The target is a methylase from Mycobacteriales.

Target sequence: MTAAPAGVYRPQQDSQLLIDAVTAGGPLRGRRVADLGTGSGVVAIAAAGLGGTVTAFDVCPNAVRCARAQVAAADAAVDVRLGSWTRALEFAPFDLVLSNPPYVPVLTDPDDAEIPASAGPPVSWDGGADGRRMLDPLCAAAPDLLSDGGTLFVVQSSLAGAEESLRRLVNAGLRAEIIATKSIPFGPVLSSQARALESAGRLALGRRSERLVVIRADKP

Starting minibinder: MRRRRRWRELRDEILRKIEEKFERGEIDEPDEVLIEFLFFMEVIDKIEDVGEDRSPEEFLKVMADFLRSKGVSEEKIERLLRLLE

Structure prediction before any mutation:
């Protein structure tokens, strides 16, 4: 999917940054892996390609159907299930938990014409006013999802509060750090929020680039 | 511990029922009702008041009230409740 429909499409750079972090950790043979908020399944498929036993979760029924089709096309060892981190807890513990959660701060309702279909439904990108609608529950659940010695990788924009995620993960008993960053231009969803973010003092006037971060959290 | 286990057991049973119906093709298309219901299930363990004893009927009432607060129509709420039967 390389064409730019109507000049706008959802960036794949956050998923790729997460995949790069997972790949840098080496093979996953014998490891139980969860992918939370799997969307199209791209991260889960990559983890399965490294030998992981992957269970992928999404609350959106259409995302589950899409991910299952992608998994079948790739002949990947991924079990895709309807659910959230709550359902994932029933399969816990996992040696590795991966998530590209919805983290976009949404202060105003975007015009439907501004958001291309490739961005997915709002549940796939809407992180609430502070961007933390899913990040906070994920940080809180992380210790219960992880095996002893297990690792969480989560990707987010710094606009959703990278320091807050670190603080919450440390307060939950994990050793957490930012292990990768990348500056990218705003995608269409975040562009739709830029003026509201400026007015709220949360974005420097005129800034239209964001810093993606991957946070690693380890359970001792 | 009895109260928290009952609440979580009911939640888990409902989630498994929804997944089973999804697998059988009895949930054709996702809509805002189902997505908001699943989101409610994500937050329910964080609400201290949920630790009180509740019957399945009381649980479903709390769920329905939450969906109403999100602007979901009574028709869609009733459809979800029938799906959970």
């Amino acid at each position: 999917m390389t064409a730019a429909p109507a000049g706008v499409y959802r960036p794949q750079q956050d998923s790729q940054l997460l995949i790069d972090a997972v790949t840098a950790g080496g093979p996953l043979r014998g490891r139980r892996v969860a992918d939370l908020g799997t969307g199209s399944g791209v991260v889960a498929i990559a983890a399965a390609g490294l030998g992981g036993t992957v269970t992928a979760f999404d609350v959106c029924p259409n995302a589950v159907r899409c991910a299952r089709a992608q998994v079948a096309a790739a002949d990947a060892a991924v079990d895709v299930r309807l659910g959230s981190w709550t359902r994932a807890l029933e399969f816990a513990p996992f040696d590795l938990v991966l998530s590209n959660p919805p983290y976009v701060p949404v202060l105003t309702d975007p015009d439907d014409a501004e958001i291309p279909a490739s961005a997915g439904p709002p549940v796939s990108w809407d992180g609430g006013a502070d961007g933390r609608r899913m990040l906070d529950p994920l940080c809180a659940a992380a210790p219960d999802l992880l095996s002893d010695g297990g690792t969480l990788f989560v990707v987010q924009s710094s606009l959703a509060g990278a320091e807050e995620s670190l603080r919450r993960l440390v307060n939950a008993g994990l050793r957490a750090e930012i292990i990768a960053t990348k500056s990218i231009p705003f995608g269409p969803v975040l562009s739709s929020q830029a003026r509201a973010l400026e007015s709220a003092g949360r974005l420097a006037l005129g800034r239209r680039s964001e810093r993606l971060v991957v946070i690693r959290a380890d359970k001792p | 511990m009895r109260r928290r286990r009952r609440w979580r057991e009911l939640r888990d049973e409902i989630l498994r029922k929804i997944e089973e119906k999804f697998e059988r093709g009895e949930i054709d298309e996702p809509d805002e009702v189902l997505i908001e219901f699943l989101f409610f299930m994500e937050v329910i363990d964080k609400i201290e008041d949920v630790g009180e004893d509740r019957s399945p009927e009381e649980f479903l009432k709390v769920m329905a009230d939450f969906l109403r607060s999100k602007g979901v129509s009574e028709e869609k709420i009733e459809r979800l409740l029938r799906l959970l039967e």

Every structure here, and every gain or loss in binding, is a computational estimate rather than a measurement.

The binder's Leu15 rests against target Arg87, and its Leu38 against Val59 and Leu82. Does Leu15→Asn + Leu38→His bind more tightly or more loosely than the starting design?

Result: More tightly, by prediction, making this variant the incumbent. Asn15 keeps the Arg87 contact and hydrogen-bonds to target Thr86, while His38 meets Val59 and Ser84. Binder Glu36 also gains a salt bridge to Arg133. The added polar pairings may explain the gain.

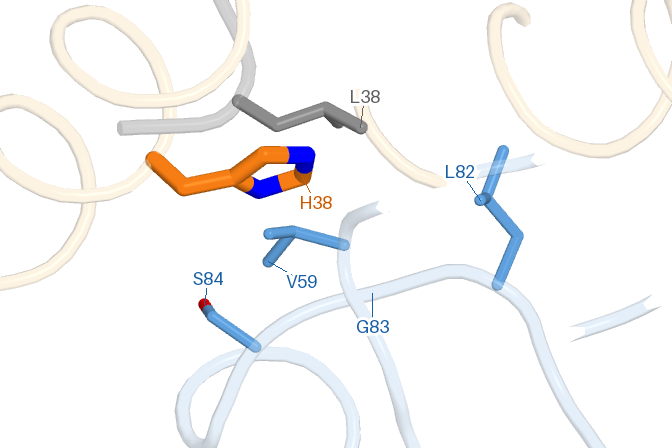
Leu38→His, with the old side chain gray, the new one orange, and target Val59, Leu82 and Ser84 blue. Each close-up shows one of several predicted models, with close polar atoms joined by dashes; the text goes by what most predictions agree on, which may be fewer bonds.

Binder Leu34 now has no steady partner, and His38 touches target Val59 and Ser84. Imagine Leu34→Val + His38→Phe: how would affinity compare?

Result: Higher predicted affinity, and both mutations stay. Val34 meets target Pro61, and Phe38 covers Val59, Leu82 and Gly83. Together they plausibly fit this largely nonpolar patch better.

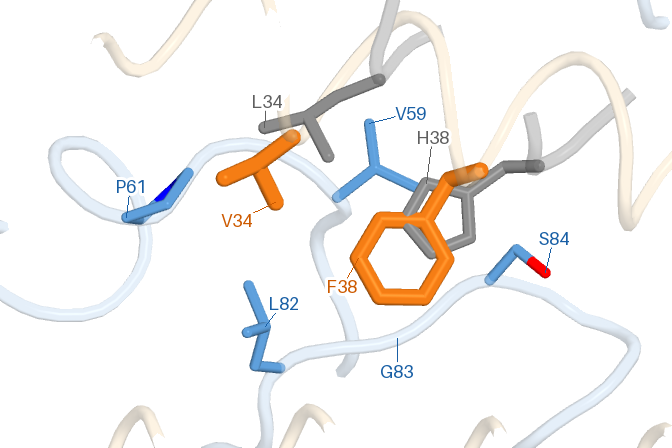
His38→Phe + Leu34→Val beside target Val59, Pro61, Leu82 and Gly83.

Neither Glu29, in a binder loop, nor Asp45, on its second helix, holds a target contact. What change follows from Glu29→Val + Asp45→Phe?

Result: Predicted affinity rises, giving a new incumbent. Val29 remains unengaged, but Phe45 settles against target Trp85, Thr86 and Leu89. Burying an aromatic ring on this hydrophobic surface is the likely benefit, though the mutations are not tested separately.

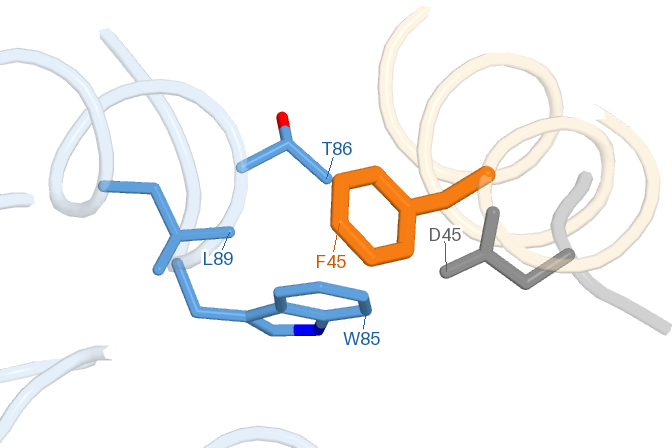
Asp45→Phe with target Trp85, Thr86 and Leu89.

Binder Lys46 (second helix), Arg54 (a loop) and Lys76 (fourth helix) all lack lasting target contacts. Does Lys46→Gln + Arg54→Ile + Lys76→Asp tighten or loosen binding?

Result: Modelled binding tightens, and all three carry forward. Only Gln46 reaches the target, at Trp85 and Pro137. That may help, as may reducing positive charge opposite an arginine-rich surface.

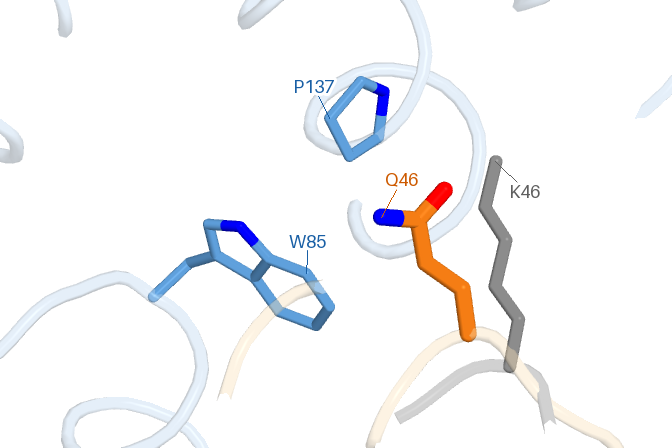
Lys46→Gln with target Trp85 and Pro137.

On the binder's first helix, Asp12 sits against like-charged target Glu90, Ile18 grazes Leu82, and Glu23 forms a salt bridge with Arg68. Binder Phe38 covers Val59, Leu82 and Gly83. How would Asp12→Lys + Ile18→Ala + Glu23→Asn + Phe38→His compare?

Result: Higher computed affinity, so this becomes the incumbent. Lys12 lies against Glu90, Ala18 has no steady partner, Asn23 hydrogen-bonds to Arg68, and His38 keeps the phenylalanine's neighbours. Relief of repulsion at Glu90 is a reasonable explanation, although no mutation is isolated.

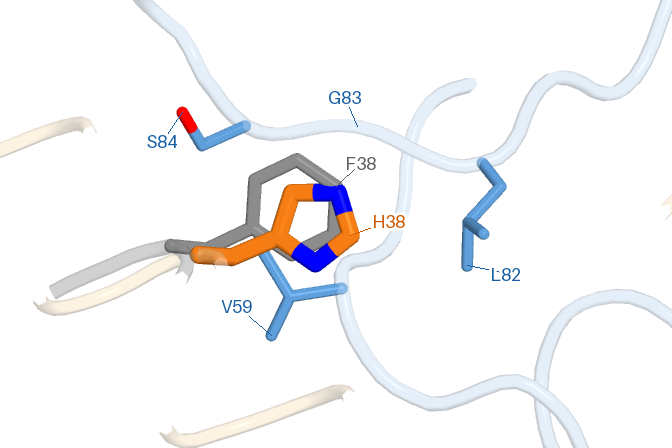
Phe38→His among target Val59, Leu82, Gly83 and Ser84.

Binder Lys12 touches target Glu90, while Ile35, on the second helix, nestles among Val59, Cys60 and Val123. What does Lys12→Arg + Ile35→Phe do to affinity?

Result: Predicted affinity falls, and the incumbent stays. Arg12 still touches Glu90. Phe35 trades target Val59 for Pro121, and binder Phe39 loses Val123, suggesting that the ring fits less neatly than isoleucine.

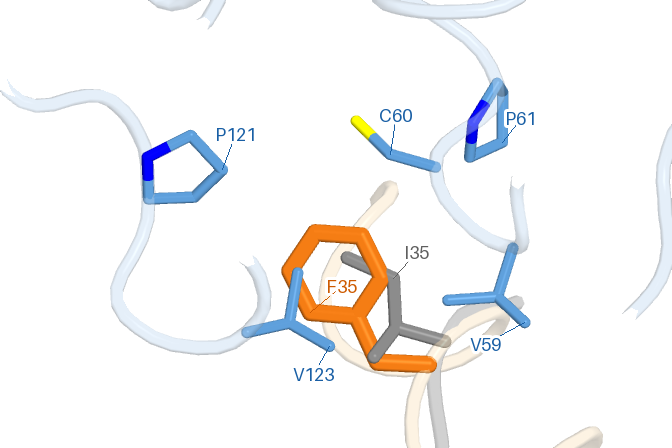
Ile35→Phe near target Val59, Cys60, Pro121 and Val123.

Binder Asn23 hydrogen-bonds to target Arg68, Ile35 contacts Val59, Cys60 and Val123, and Glu42 lies against Ser84 and Trp85. Is Asn23→Thr + Ile35→Val + Glu42→His tighter or looser?

Result: Much looser in the prediction, so it is dropped. Thr23 swaps Arg68 for target Leu82, Val35 loses Cys60, and binder Phe22 leaves Pro61, Val64 and Arg65. These losses apparently outweigh a new hydrogen bond from His42 to Trp85.

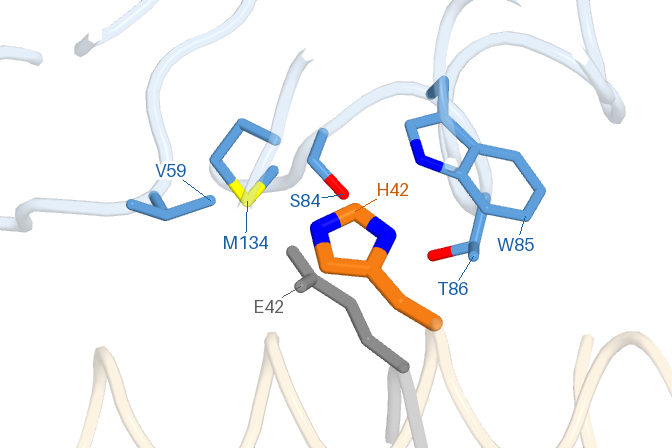
Glu42→His beside target Ser84, Trp85 and Met134.

Binder Glu19 pairs with target Arg81 and Arg87, and Phe22 spans Pro61, Val64, Arg65 and Leu82. His38 and Glu42 cover target Val59 and the stretch from Leu82 to Trp85. How would Glu19→Asp + Phe22→Val + His38→Ile + Glu42→Asp compare?

Result: Lower expected affinity, and the incumbent stands. Asp19 adds a salt bridge to target Arg68, Ile38 keeps the same partners, and Asp42 hydrogen-bonds to Ser84 and Thr86. However, Val22 loses Arg65 and Asp42 loses Trp85. Perhaps polar gains cannot repay the lost packing.

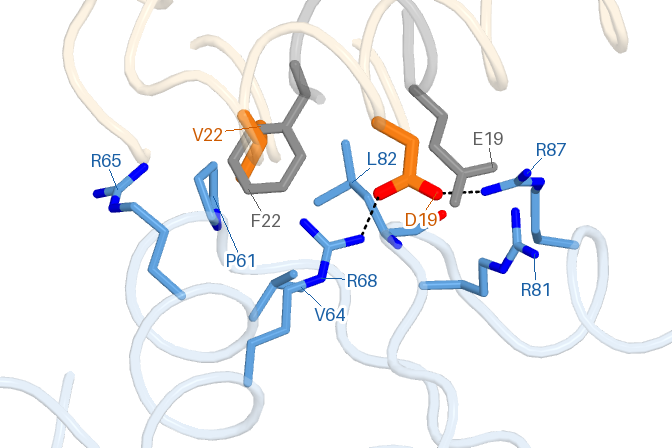
Glu19→Asp + Phe22→Val with target Pro61, Arg65, Arg68, Arg81 and Arg87.

Binder Phe22 and Val34 share target Pro61 and Leu82, with Phe22 also reaching Val64 and Arg65. What follows from Phe22→Trp + Val34→Trp?

Result: Predicted affinity falls, and neither is kept. The tryptophans retain the same partners, so the contacts do not explain the decline.

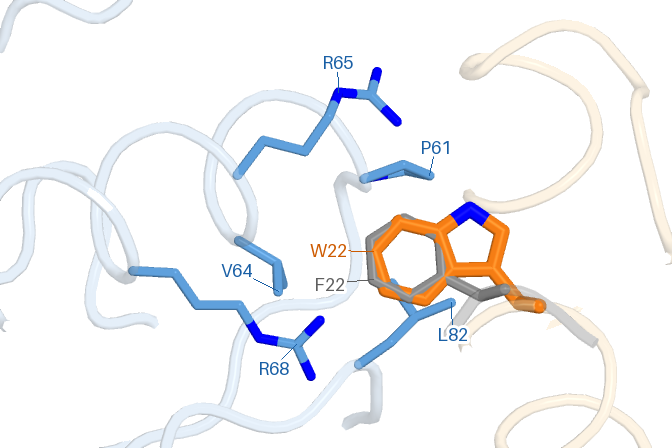
Phe22→Trp among target Pro61, Val64, Arg65 and Leu82.

Binder Arg16 pairs with target Glu90 near Arg87, and Asn23 bonds to Arg68. Ile35 occupies the target's Val59 patch, and Glu42 meets Ser84 and Trp85. Does Arg16→Ser + Asn23→Asp + Ile35→Tyr + Glu42→Arg bind more tightly or more loosely?

Result: Far more loosely, by prediction, and it is discarded. The binder cannot be placed reliably on the target, so there are no trustworthy contacts to interpret.

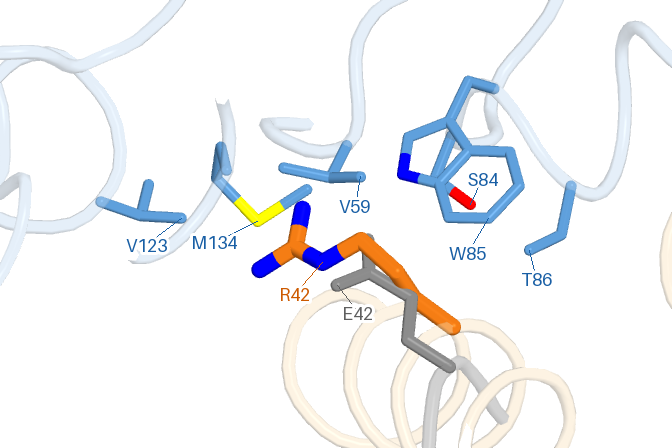
Glu42→Arg with target Ser84, Trp85, Thr86 and Met134.

Binder Phe22 covers target Pro61, Val64, Arg65 and Leu82, while Phe45 covers Trp85, Thr86 and Leu89. Imagine Phe22→Ser + Phe45→Val: where would affinity land?

Result: Far below the incumbent's, as computed, so both rings stay. Neither replacement holds a target contact, and the binder sits differently. The rings probably act as anchors, though their separate contributions are unknown.

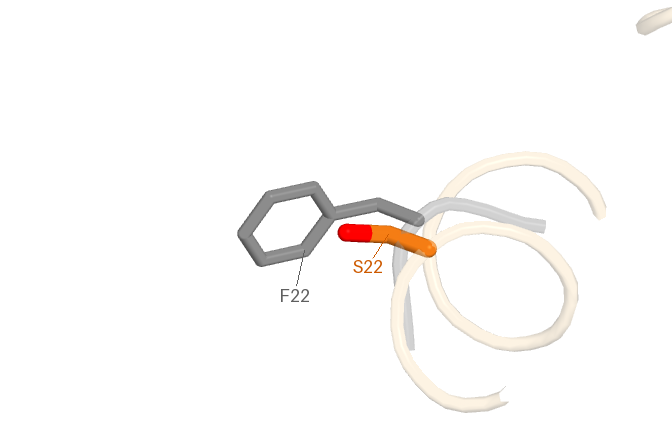
Phe22→Ser, with the old binder laid onto the new pose and no target residue close enough to draw.

Binder Asp31 touches target Pro61, hydrogen-bonds to the Asn62 backbone and pairs with Arg65. His38 meets target Val59, Leu82 and Gly83, and Phe39 meets Val123. What is the effect of Asp31→Val + His38→Leu + Phe39→Glu?

Result: Predicted affinity falls steeply, leaving the incumbent in place. The binder shifts: Val31 keeps only Pro61, Leu38 just brushes target Thr86, and Glu39 moves to Ser84, Trp85 and Met134. Losing the aspartate's polar links while putting charge at a nonpolar contact may drive the slide.

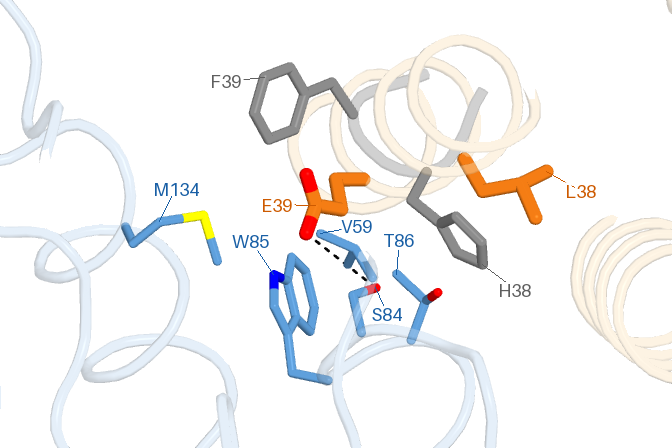
Phe39→Glu + His38→Leu near target Ser84, Trp85, Thr86 and Met134, with the old binder laid onto the new pose.

Binder Lys12 touches target Glu90, Asp31 holds Pro61, Asn62 and Arg65, Phe39 meets Val123, and Phe45 covers the Trp85 patch. Is Lys12→Arg + Asp31→Ser + Phe39→Leu + Phe45→His tighter or looser?

Result: Looser, as modelled, and it is set aside. Arg12 and His45 keep their predecessors' partners, but Ser31 retains only Pro61 and Leu39 disengages. Those losses, or the more polar ring at 45, could be responsible.

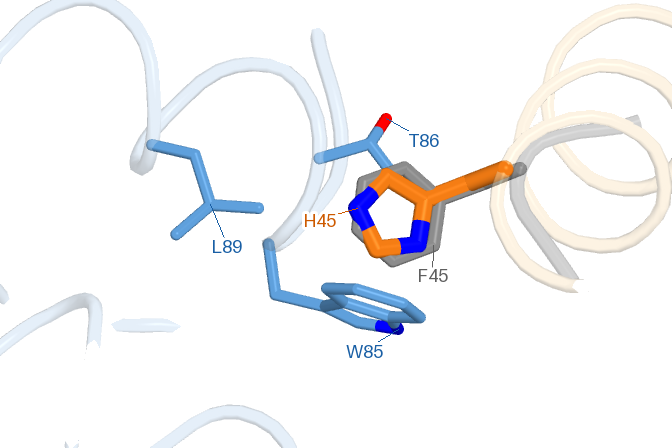
Phe45→His against target Trp85, Thr86 and Leu89.

Binder Ile35 sits among target Val59, Cys60 and Val123, and Glu42 beside Ser84 and Trp85. How would a variant with Ile35→Arg + Glu42→Phe compare?

Result: Much lower predicted affinity, so it is dropped. Arg35 touches target Cys60 and Pro121 but neither valine. Phe42 meets target Trp85, Met134 and Pro137, while binder Phe45 loses Trp85. Charge probably suits the valine patch poorly, and the two rings may compete.

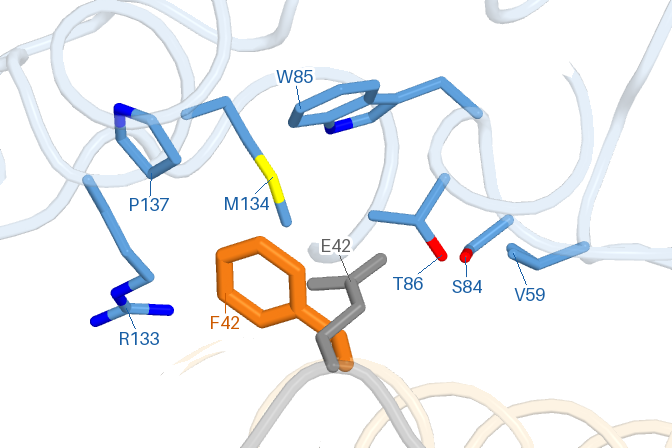
Glu42→Phe near target Trp85, Met134 and Pro137.

Binder Arg16 pairs with target Glu90, Asn23 bonds to Arg68, and Phe22 and Phe45 cover the target's Pro61 and Trp85 patches. What change comes from Arg16→His + Phe22→Tyr + Asn23→Leu + Phe45→Tyr?

Result: Predicted affinity falls sharply, and the incumbent remains. His16 loses the salt bridge, Leu23 loses the hydrogen bond, and Tyr22 keeps only Pro61. Tyr45 retains its neighbours, which points tentatively to the first helix as the trouble.

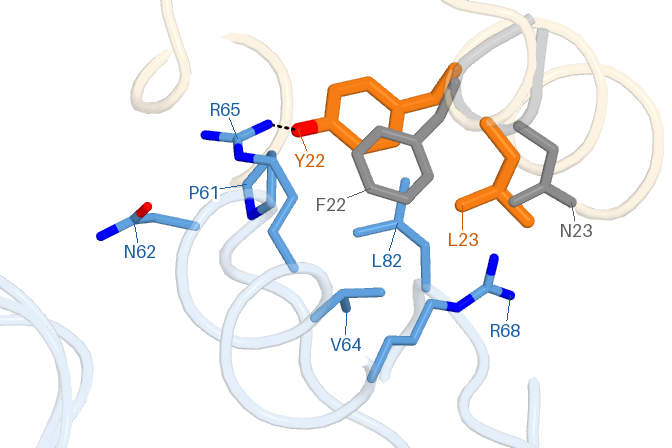
Phe22→Tyr + Asn23→Leu beside target Pro61, Val64, Arg65 and Arg68.

The best design is the fifth variant, predicted to bind far better than the start, with a confidently modelled interface.

Final sequence: MRRRRRWRELRKEINRKAEEKFNRGEIDVPDEVVIEFHFFMEVIFQIEDVGEDISPEEFLKVMADFLRSKGVSEEDIERLLRLLE

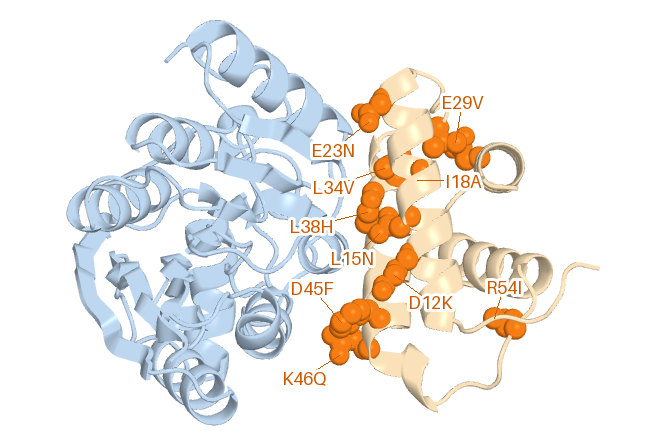
The final complex, with the target pale blue, the binder pale orange, and side chains that differ from the start as orange spheres.

So what does this target want? Every variant combines mutations, so single-position lessons are inferences. The predictions favor phenylalanine at binder positions 22 and 45, over the target's Pro61 and Trp85 patches. Along the second helix they favor branched, nonpolar Val34 and Ile35, a histidine or phenylalanine ring at 38, Phe39 against target Val123, and Glu42 beside target Ser84 and Trp85.

Around that core, they favor complementary polar groups: binder Glu19 facing target Arg81 and Arg87, Asp31 facing Arg65, Asn23 bonding to Arg68, and Lys12 and Arg16 near Glu90. They argue against combinations that shrink the phenylalanines, enlarge positions 22 and 34, put bulk or charge at 35, replace Glu42, or strip Asp31 of its polar links.